The target is the biopolymer transport protein ExbD/TolR from Bacteroidales, possibly a single domain of it: MLLPQGKQQTSAKPLTRVIIDKDLNFYAGFGNEKEQPLQLAELTTFLQACADKEPEMYVALYADESVPYREIVRILNIANENHFKMVLATRPPEEK

The starting binder is a nanobody of 119 residues: QLQLQESGPGLVKPSETLSLTCTVSGGSSGFFAVYWGWIRQPPGKGLEQIGHIDSFGNTYYEPSLENRVTISVDTSKNQFSLKLSSVTAADTAVYYCARYDLIRRSDHRGQGTLVTVSS

Modelled complex:
């Protein structure tokens, strides 16, 4: 699978990340900061702080393939309610 | 089975550009949610982060190096690269390429390659 190039933001500006692992734990990070655990209830506050630092940011959402869609929908609703740009990263089809 | 291999000149003259390539092979080389990065270890010192590039092409560079560093990816070759300009003797180090899986929270690192900056 090829790595995306020049899609949205190719500059050195920070990009906010939200990660959902296979055990439904959430992690988020901004810029060079290491992703840290957080609860879903903390996510809006975290993303607002990121947007205050970088108004043109997007949120890259990464989720393990086993994550139920309801968890993805929760994140998408948060982005929609707060007008954050979100790019959903999906696992490309694995070949045998 | 995932393998990372650094390649490039082992000797670079002062003021020139250090250029390294990391070739990724084995396993699923198309892991999404991955950072591709570079780390170095100067003689007698600890590991220093240089920077990384994500799957969207966004780069993050160590602030002390950011004016001299470019990290890029060539998806057609499963390679990513480091360019560090205007090198001095302080840039002599073992350079490692690295891959960070954001979801599994796991790191993979190459074997390292010594780059000496010397006349």
């Amino acid at each position: 699978m090829l790595l995306p190039q020049g899609k949205q933001q190719t500059s050195a500006k920070p990009l906010t990340r939200v990660i959902i692992d296979k055990d439904l734990n959430f992690y988020a990070g901004f810029g060079n900061e290491k992703e840290q655990p957080l609860q879903l209830a903390e996510l809006t506050t975290f993303l607002q702080a990121c947007a205050d630092k970088e108004p043109e940011m997007y949120v890259a959402l990464y989720a393990d393939e086993s994550v139920p869609y309801r968890e993805i929908v929760r994140i998408l609703n948060i982005a929609n309610e707060n007008h954050f740009k979100m790019v959903l990263a999906t696992r490309p089809p694995e070949e045998k | 089975q995932l393998q990372l291999q650094e390649s490039g000149p082992g000797l670079v003259k002062p003021s020139e550009t250090l250029s390294l390539t990391c070739t990724v092979s084995g396993g699923s080389s198309g892991f999404f949610a991955v950072y591709w990065g570079w780390i170095r270890q100067p003689p007698g010192k600890g590991l220093e982060q240089i920077g990384h590039i994500d799957s969207f092409g966004n780069t993050y560079y160590e602030p002390s190096l950011e004016n001299r560093v470019t990290i890029s990816v060539d998806t057609s070759k499963n390679q990513f690269s480091l360019k560090l300009s205007s090198v001095t003797a302080a840039d002599t180090a073992v350079y490692y390429c690295a891959r960070y899986d954001l979801i599994r929270r796991s790191d993979h690192r190459g074997q390292g390659t010594l780059v000496t900056v010397s006349s």

The site combines target strands, which carry Arg17, Ile19, Tyr27 and Tyr62, with loops that include the N-terminal stretch, Glu35, Glu65 and Arg91. Numbering runs sequentially along each chain, and all edits are to the binder. Every structure and outcome here is computed, and none is measured in an experiment.

## Trial 1: L102N and R104W

What happens when CDR3 takes L102N and R104W together?

Result: The variant is a poorer predicted binder than the start. Originally, binder Leu102 rests against target Ile19, Glu35 and Tyr62, while binder Arg104 lies near the like charge of target Arg91. The variant removes that charge pairing but cannot be placed reliably, and neither edit can be blamed alone.

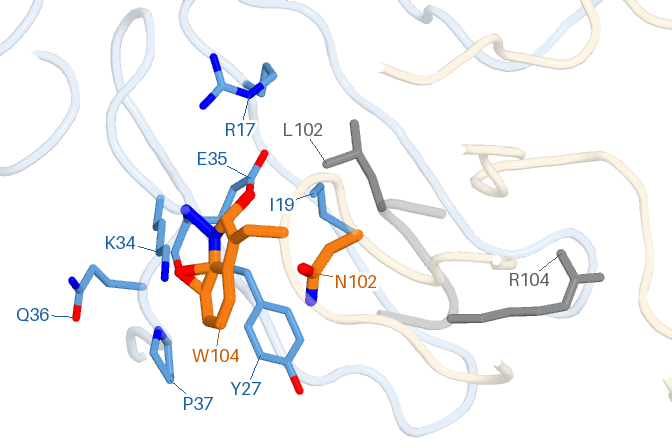
L102N and R104W near target Ile19, Tyr27 and Glu35, with old side chains gray, new ones orange and target residues blue. In every panel, a dashed line is a polar contact in that particular model; only those that persist from model to model count as bonds in the text.

## Trial 2: L102K

How does a positive charge, L102K, fare at the same CDR3 position?

Result: It is predicted to be deleterious, leaving no dependable binding arrangement. Although target Glu35 is nearby, a charged tip may be a poor substitute for leucine against target Ile19 and Tyr62.

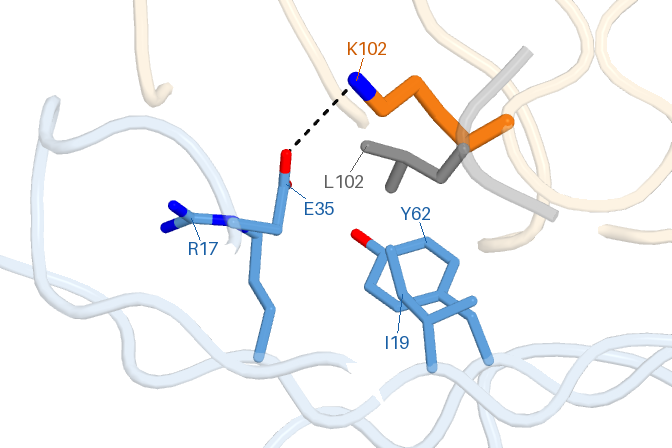
L102K beside target Arg17, Ile19, Glu35 and Tyr62.

## Trial 3: S55V and L102V

What about two valines, S55V in CDR2 and L102V in CDR3?

Result: This is a poorer predicted binder. Binder Ser55 grazes target Leu3, Pro4 and Tyr62, but where the valines sit is uncertain. Shortening binder Leu102 could cost packing, though this pair does not isolate that effect.

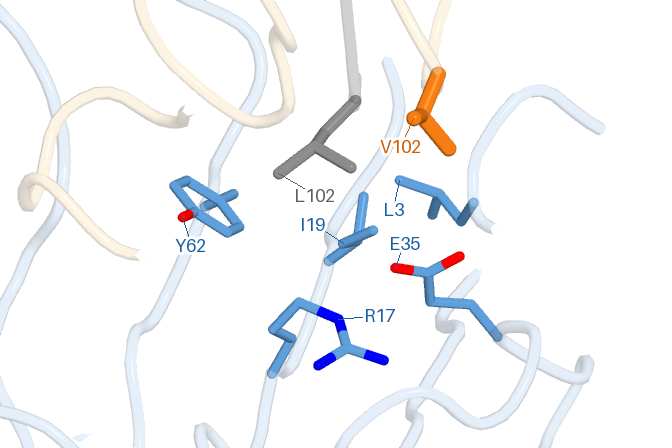
L102V among target Ile19, Glu35 and Tyr62.

## Trial 4: S55V

What does S55V do alone?

Result: It too is predicted to be deleterious, with the binder's placement unresolved. The light contact near target Tyr62 may suit a small polar serine better than a branched, nonpolar valine.

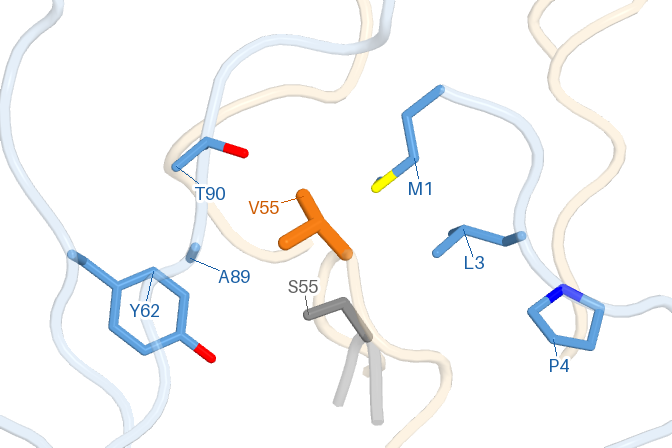
S55V near target Leu3, Pro4 and Tyr62.

## Trial 5: G30T and W36L

How does CDR1 respond to G30T with W36L?

Result: The variant is a better predicted binder, and both edits carry forward. Binder Gly30 has no consistent partner, whereas Thr30 brushes target Arg91. Binder position 36 makes no lasting contact before or after. The binder shifts, so the benefit may be indirect, and neither edit can claim it alone.

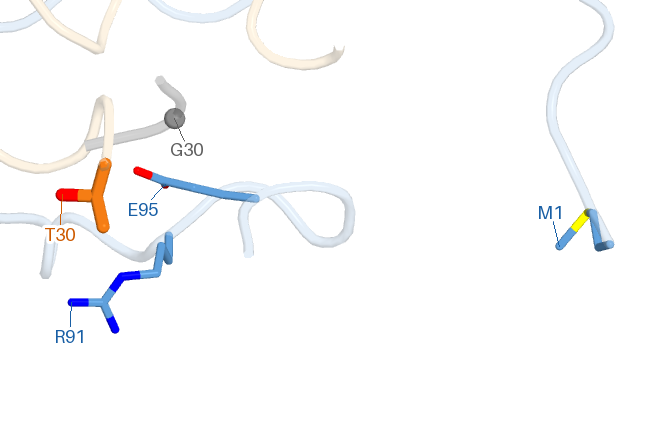
G30T near target Arg91 and Glu95.

## Trial 6: R105F

What follows when R105F puts an aromatic ring in CDR3?

Result: The edit is predicted to be strongly deleterious. Binder Arg105 lies against target Tyr27, and with phenylalanine no reliable complex emerges. Positive side chains can attract aromatic rings, an interaction that may be lost here.

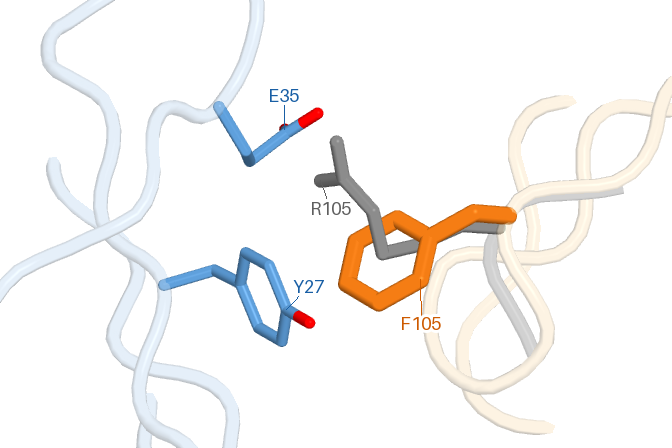
R105F overlaid on the earlier pose, with target Tyr27 and Glu35.

## Trial 7: T30L and V34A

Do T30L and V34A in CDR1 change the picture?

Result: The pair is predicted to be neutral and is not kept. Binder Leu30 gives up threonine's faint contact with target Arg91, and binder position 34 has no regular partner either way. That faint contact seems dispensable.

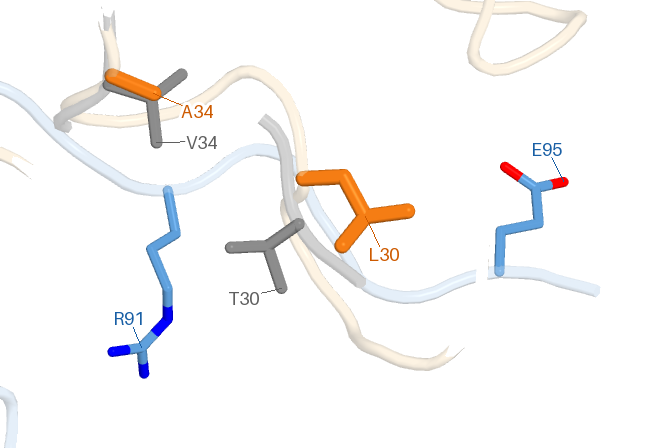
T30L and V34A with target Arg91 and Glu95.

## Trial 8: L102Y and R105S

What if CDR3 grows at one position and shrinks at another, through L102Y and R105S?

Result: A much poorer predicted binder emerges, with no trustworthy placement. The edits replace both the leucine against target Ile19, Glu35 and Tyr62 and the arginine against target Tyr27, so either or both could be responsible.

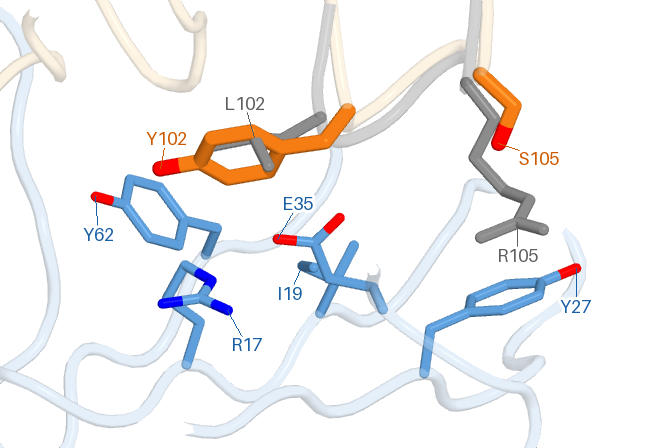
L102Y and R105S overlaid on the earlier pose, with target Ile19, Tyr27 and Tyr62.

## Trial 9: Y35E

How does Y35E, which trades a CDR1 ring for an acid, turn out?

Result: It is predicted to be strongly beneficial and joins the best design so far. Binder Tyr35 hydrogen-bonds to target Arg17 and Glu35. The new glutamate loses those bonds and sits near the like charge of target Glu35, so local contacts do not explain the gain.

The binder also shifts. Its Asn58 and Tyr60 now meet target Ala12, and its Thr59 forms a backbone-to-backbone hydrogen bond with that alanine. Meanwhile, binder Tyr60 leaves target Asn32 and binder Ile103 leaves target Tyr62. The benefit may come from this overall reseating.

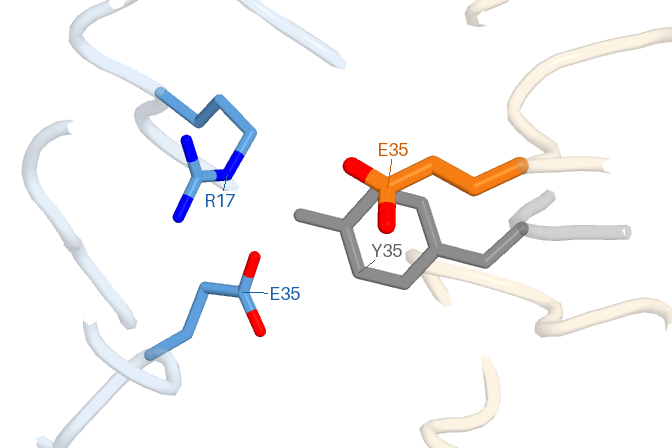
Y35E beside target Arg17 and Glu35.

## Trial 10: R105M

Can methionine stand in for arginine, as R105M?

Result: The variant is a much poorer predicted binder and cannot be positioned with confidence. Methionine is long and flexible but uncharged, suggesting that reach alone is insufficient beside target Tyr27.

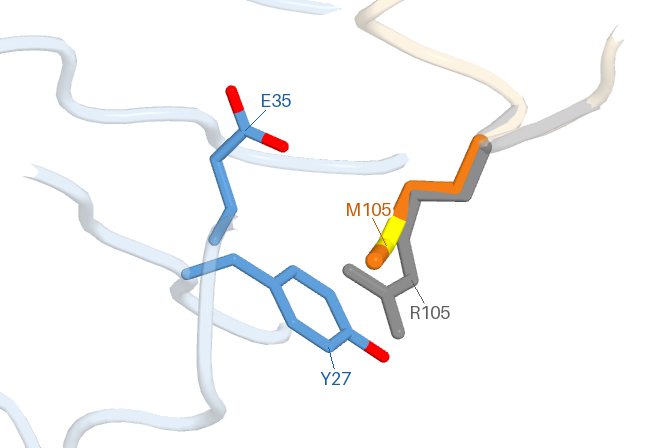
R105M overlaid on the earlier pose, with target Tyr27 and Glu35.

## Trial 11: D54T and R105S

What comes of pairing D54T in CDR2 with R105S?

Result: Together they are predicted to be strongly deleterious, and the new contacts are uncertain. Binder Asp54 only skims target Leu15. Losing the arginine against target Tyr27 would fit the earlier trials, but D54T may contribute.

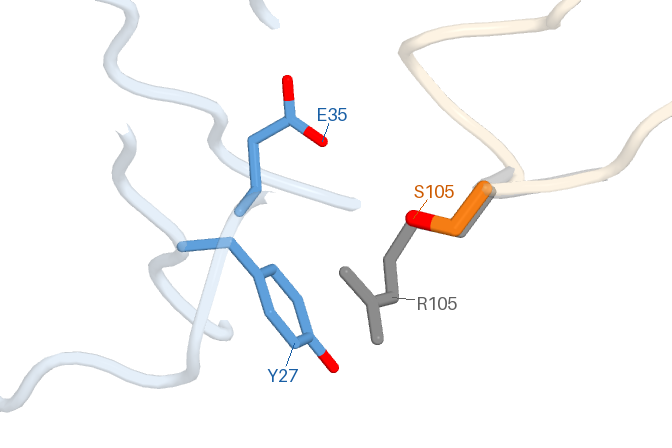
R105S overlaid on the earlier pose, with target Tyr27 and Glu35.

## Trial 12: I103M

How does CDR3 take a swap between hydrophobic residues, I103M?

Result: This is a much poorer predicted binder. Binder Ile103 nestles against target Ile19, Asp21, Ala63 and Asp64, whereas methionine meets target Tyr62 and Ala89. The binder moves, and its Tyr61 loses target Gln9. Isoleucine's compact, branched shape probably matters here.

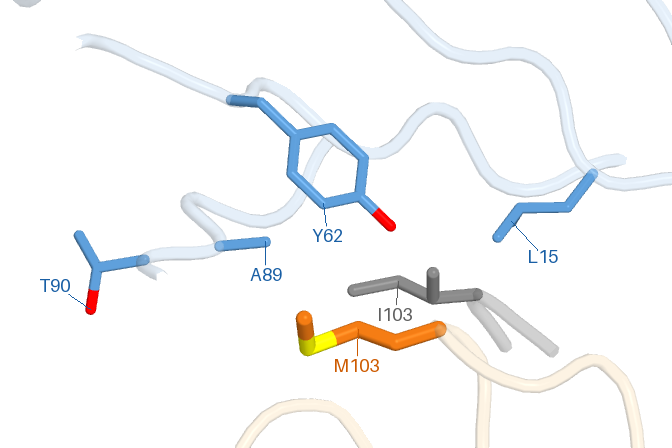
I103M near target Tyr62 and Ala89, with the old binder overlaid on the new pose.

## Trial 13: S29D and L102F

What is the effect of S29D in CDR1 with L102F?

Result: The combination is predicted to be deleterious. Binder Asp29 turns serine's hydrogen bond with target Arg91 into a salt bridge, but also approaches the negative target Glu65. Binder Leu102 now leans only on target Tyr62, while phenylalanine adds target Arg17, Ile19 and Glu35. As the binder shifts, its Asn58 and Thr59 release target Ala12, which may outweigh the additions. The two edits' effects cannot be separated.

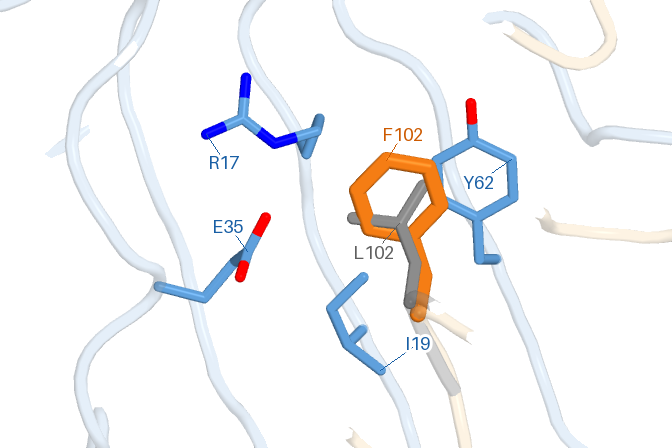
L102F among target Arg17, Ile19, Glu35 and Tyr62.

## Trial 14: S55D and R105P

Where do S55D and R105P lead?

Result: They give a much poorer predicted binder with no settled placement. Aspartate adds charge where serine lightly meets target Tyr62. Proline removes the positive side chain beside target Tyr27 and constrains the backbone. Either could be costly.

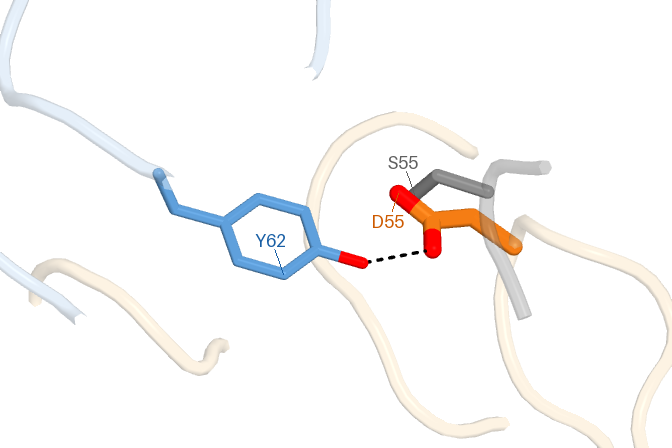
S55D beside target Tyr62.

## Trial 15: L102Y

How does L102Y behave by itself?

Result: It is predicted to be deleterious. Tyrosine keeps leucine's contact with target Tyr62 and adds target Arg17 and Glu35, while the binder shifts. A bigger ring may touch more surface yet disturb the overall fit.

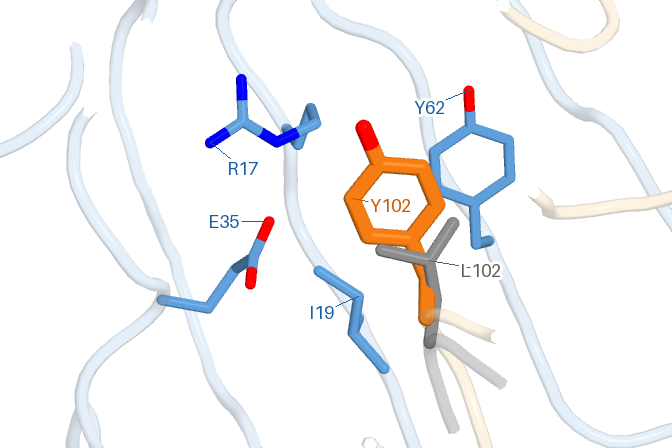
L102Y among target Arg17, Glu35 and Tyr62.

## Trial 16: L102E

And a negative charge there, L102E?

Result: The variant is a much poorer predicted binder, lacking a credible bound arrangement. Glutamate would probably be costly to bury against target Tyr62, and target Glu35 may repel it.

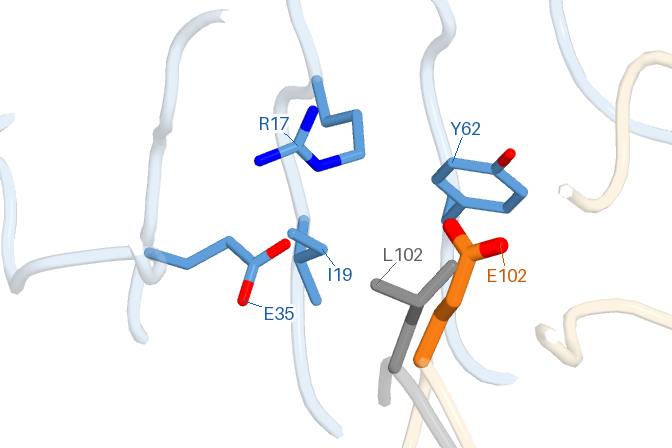
L102E overlaid on the earlier pose, with target Ile19, Glu35 and Tyr62.

## Trial 17: R105K

What does exchanging arginine for lysine, R105K, do?

Result: The edit is predicted to be neutral, and arginine stays. Lysine still lies against target Tyr27. The binder slides, picking up contacts with target Leu2, Pro4 and Tyr62 and giving up others with target Ser11 and Ala12. Since phenylalanine and methionine fare so badly, positive charge is the likely requirement.

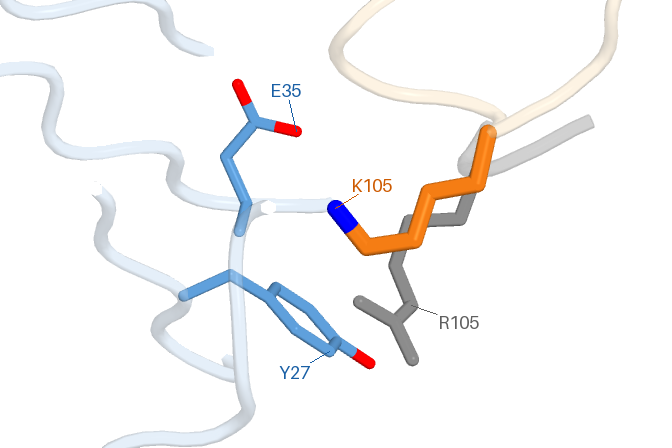
R105K beside target Tyr27 and Glu35.

## Trial 18: S29Y

How does a larger CDR1 side chain, S29Y, fare?

Result: It makes a better predicted binder and is carried forward. Like serine, binder Tyr29 hydrogen-bonds to target Arg91, but it also presses against that arginine and target Glu65. Unlike aspartate, it brings no negative charge, which may suit this mixed-charge patch. The binder shifts, gaining contacts with target Pro92 and Tyr62 while shedding some with target Gln9 and Ala12.

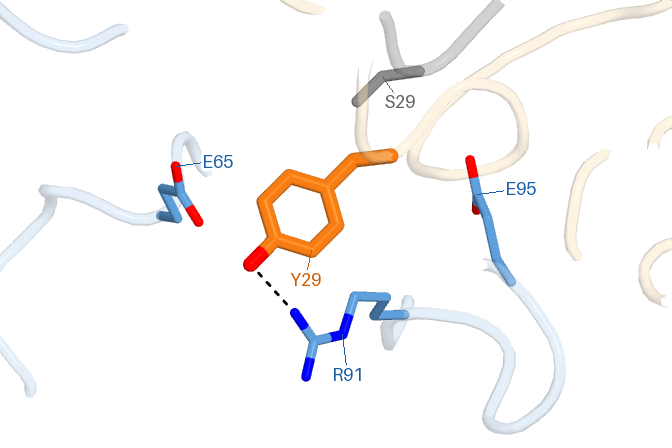
S29Y with target Glu65, Arg91 and Glu95.

## Trial 19: S28V

What happens next door with S28V?

Result: The edit is predicted to be strongly deleterious. Binder Ser28 only grazes target Glu95, while valine finds no stable partner and the binder adopts a different pose. So light a contact hardly explains the loss, although a branched residue might alter the loop's shape.

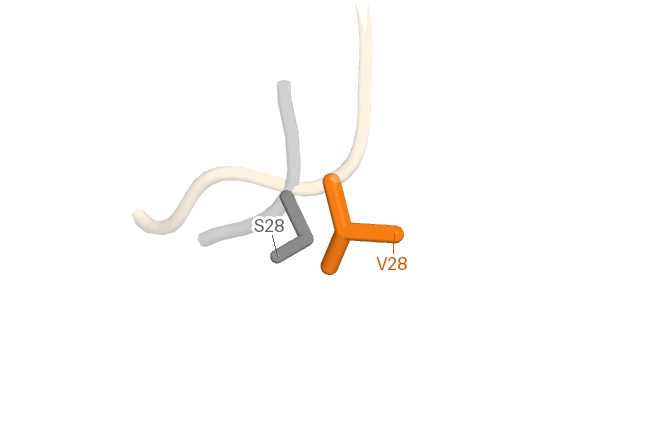
S28V with the old binder overlaid on the new pose and no target residue near enough to draw.

## The best design

The overall best carries S29Y, G30T, Y35E and W36L, and is a much better predicted binder than the start, with a confidently modelled interface: QLQLQESGPGLVKPSETLSLTCTVSGGSYTFFAVELGWIRQPPGKGLEQIGHIDSFGNTYYEPSLENRVTISVDTSKNQFSLKLSSVTAADTAVYYCARYDLIRRSDHRGQGTLVTVSS

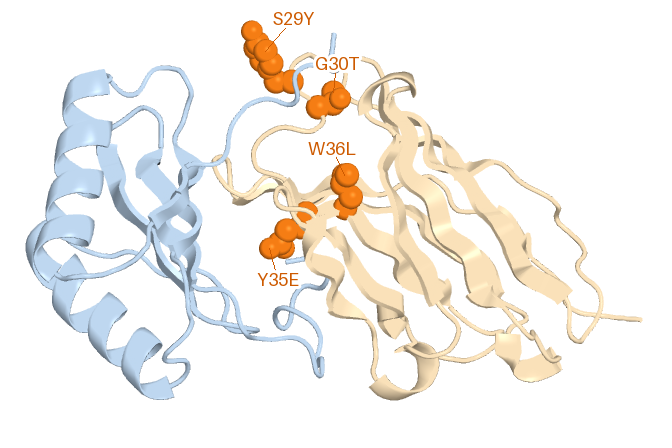
The final complex, with the target pale blue, the binder pale orange and side chains that differ from the start as orange spheres.

## What this target wants

In CDR3, the predictions favor a medium-sized hydrophobic Leu102 against target Ile19 and Tyr62, a branched Ile103 reaching target Ile19, Ala63 and Asp64, and arginine or lysine at binder position 105 against target Tyr27.

In CDR1, they favor Tyr29 across target Glu65 and Arg91, and glutamate over tyrosine at position 35, apparently for its effect on the whole pose. G30T and W36L are supported only as a pair. Binder Phe32 covers target Thr90 and Arg91, and Phe56 in CDR2 covers the patch around target Tyr62 and Val87, though no trial varies either.

The predictions argue against a charge or an aromatic ring at binder position 102, methionine at 103, an uncharged residue at 105, and valine in place of the small serines at 28 and 55.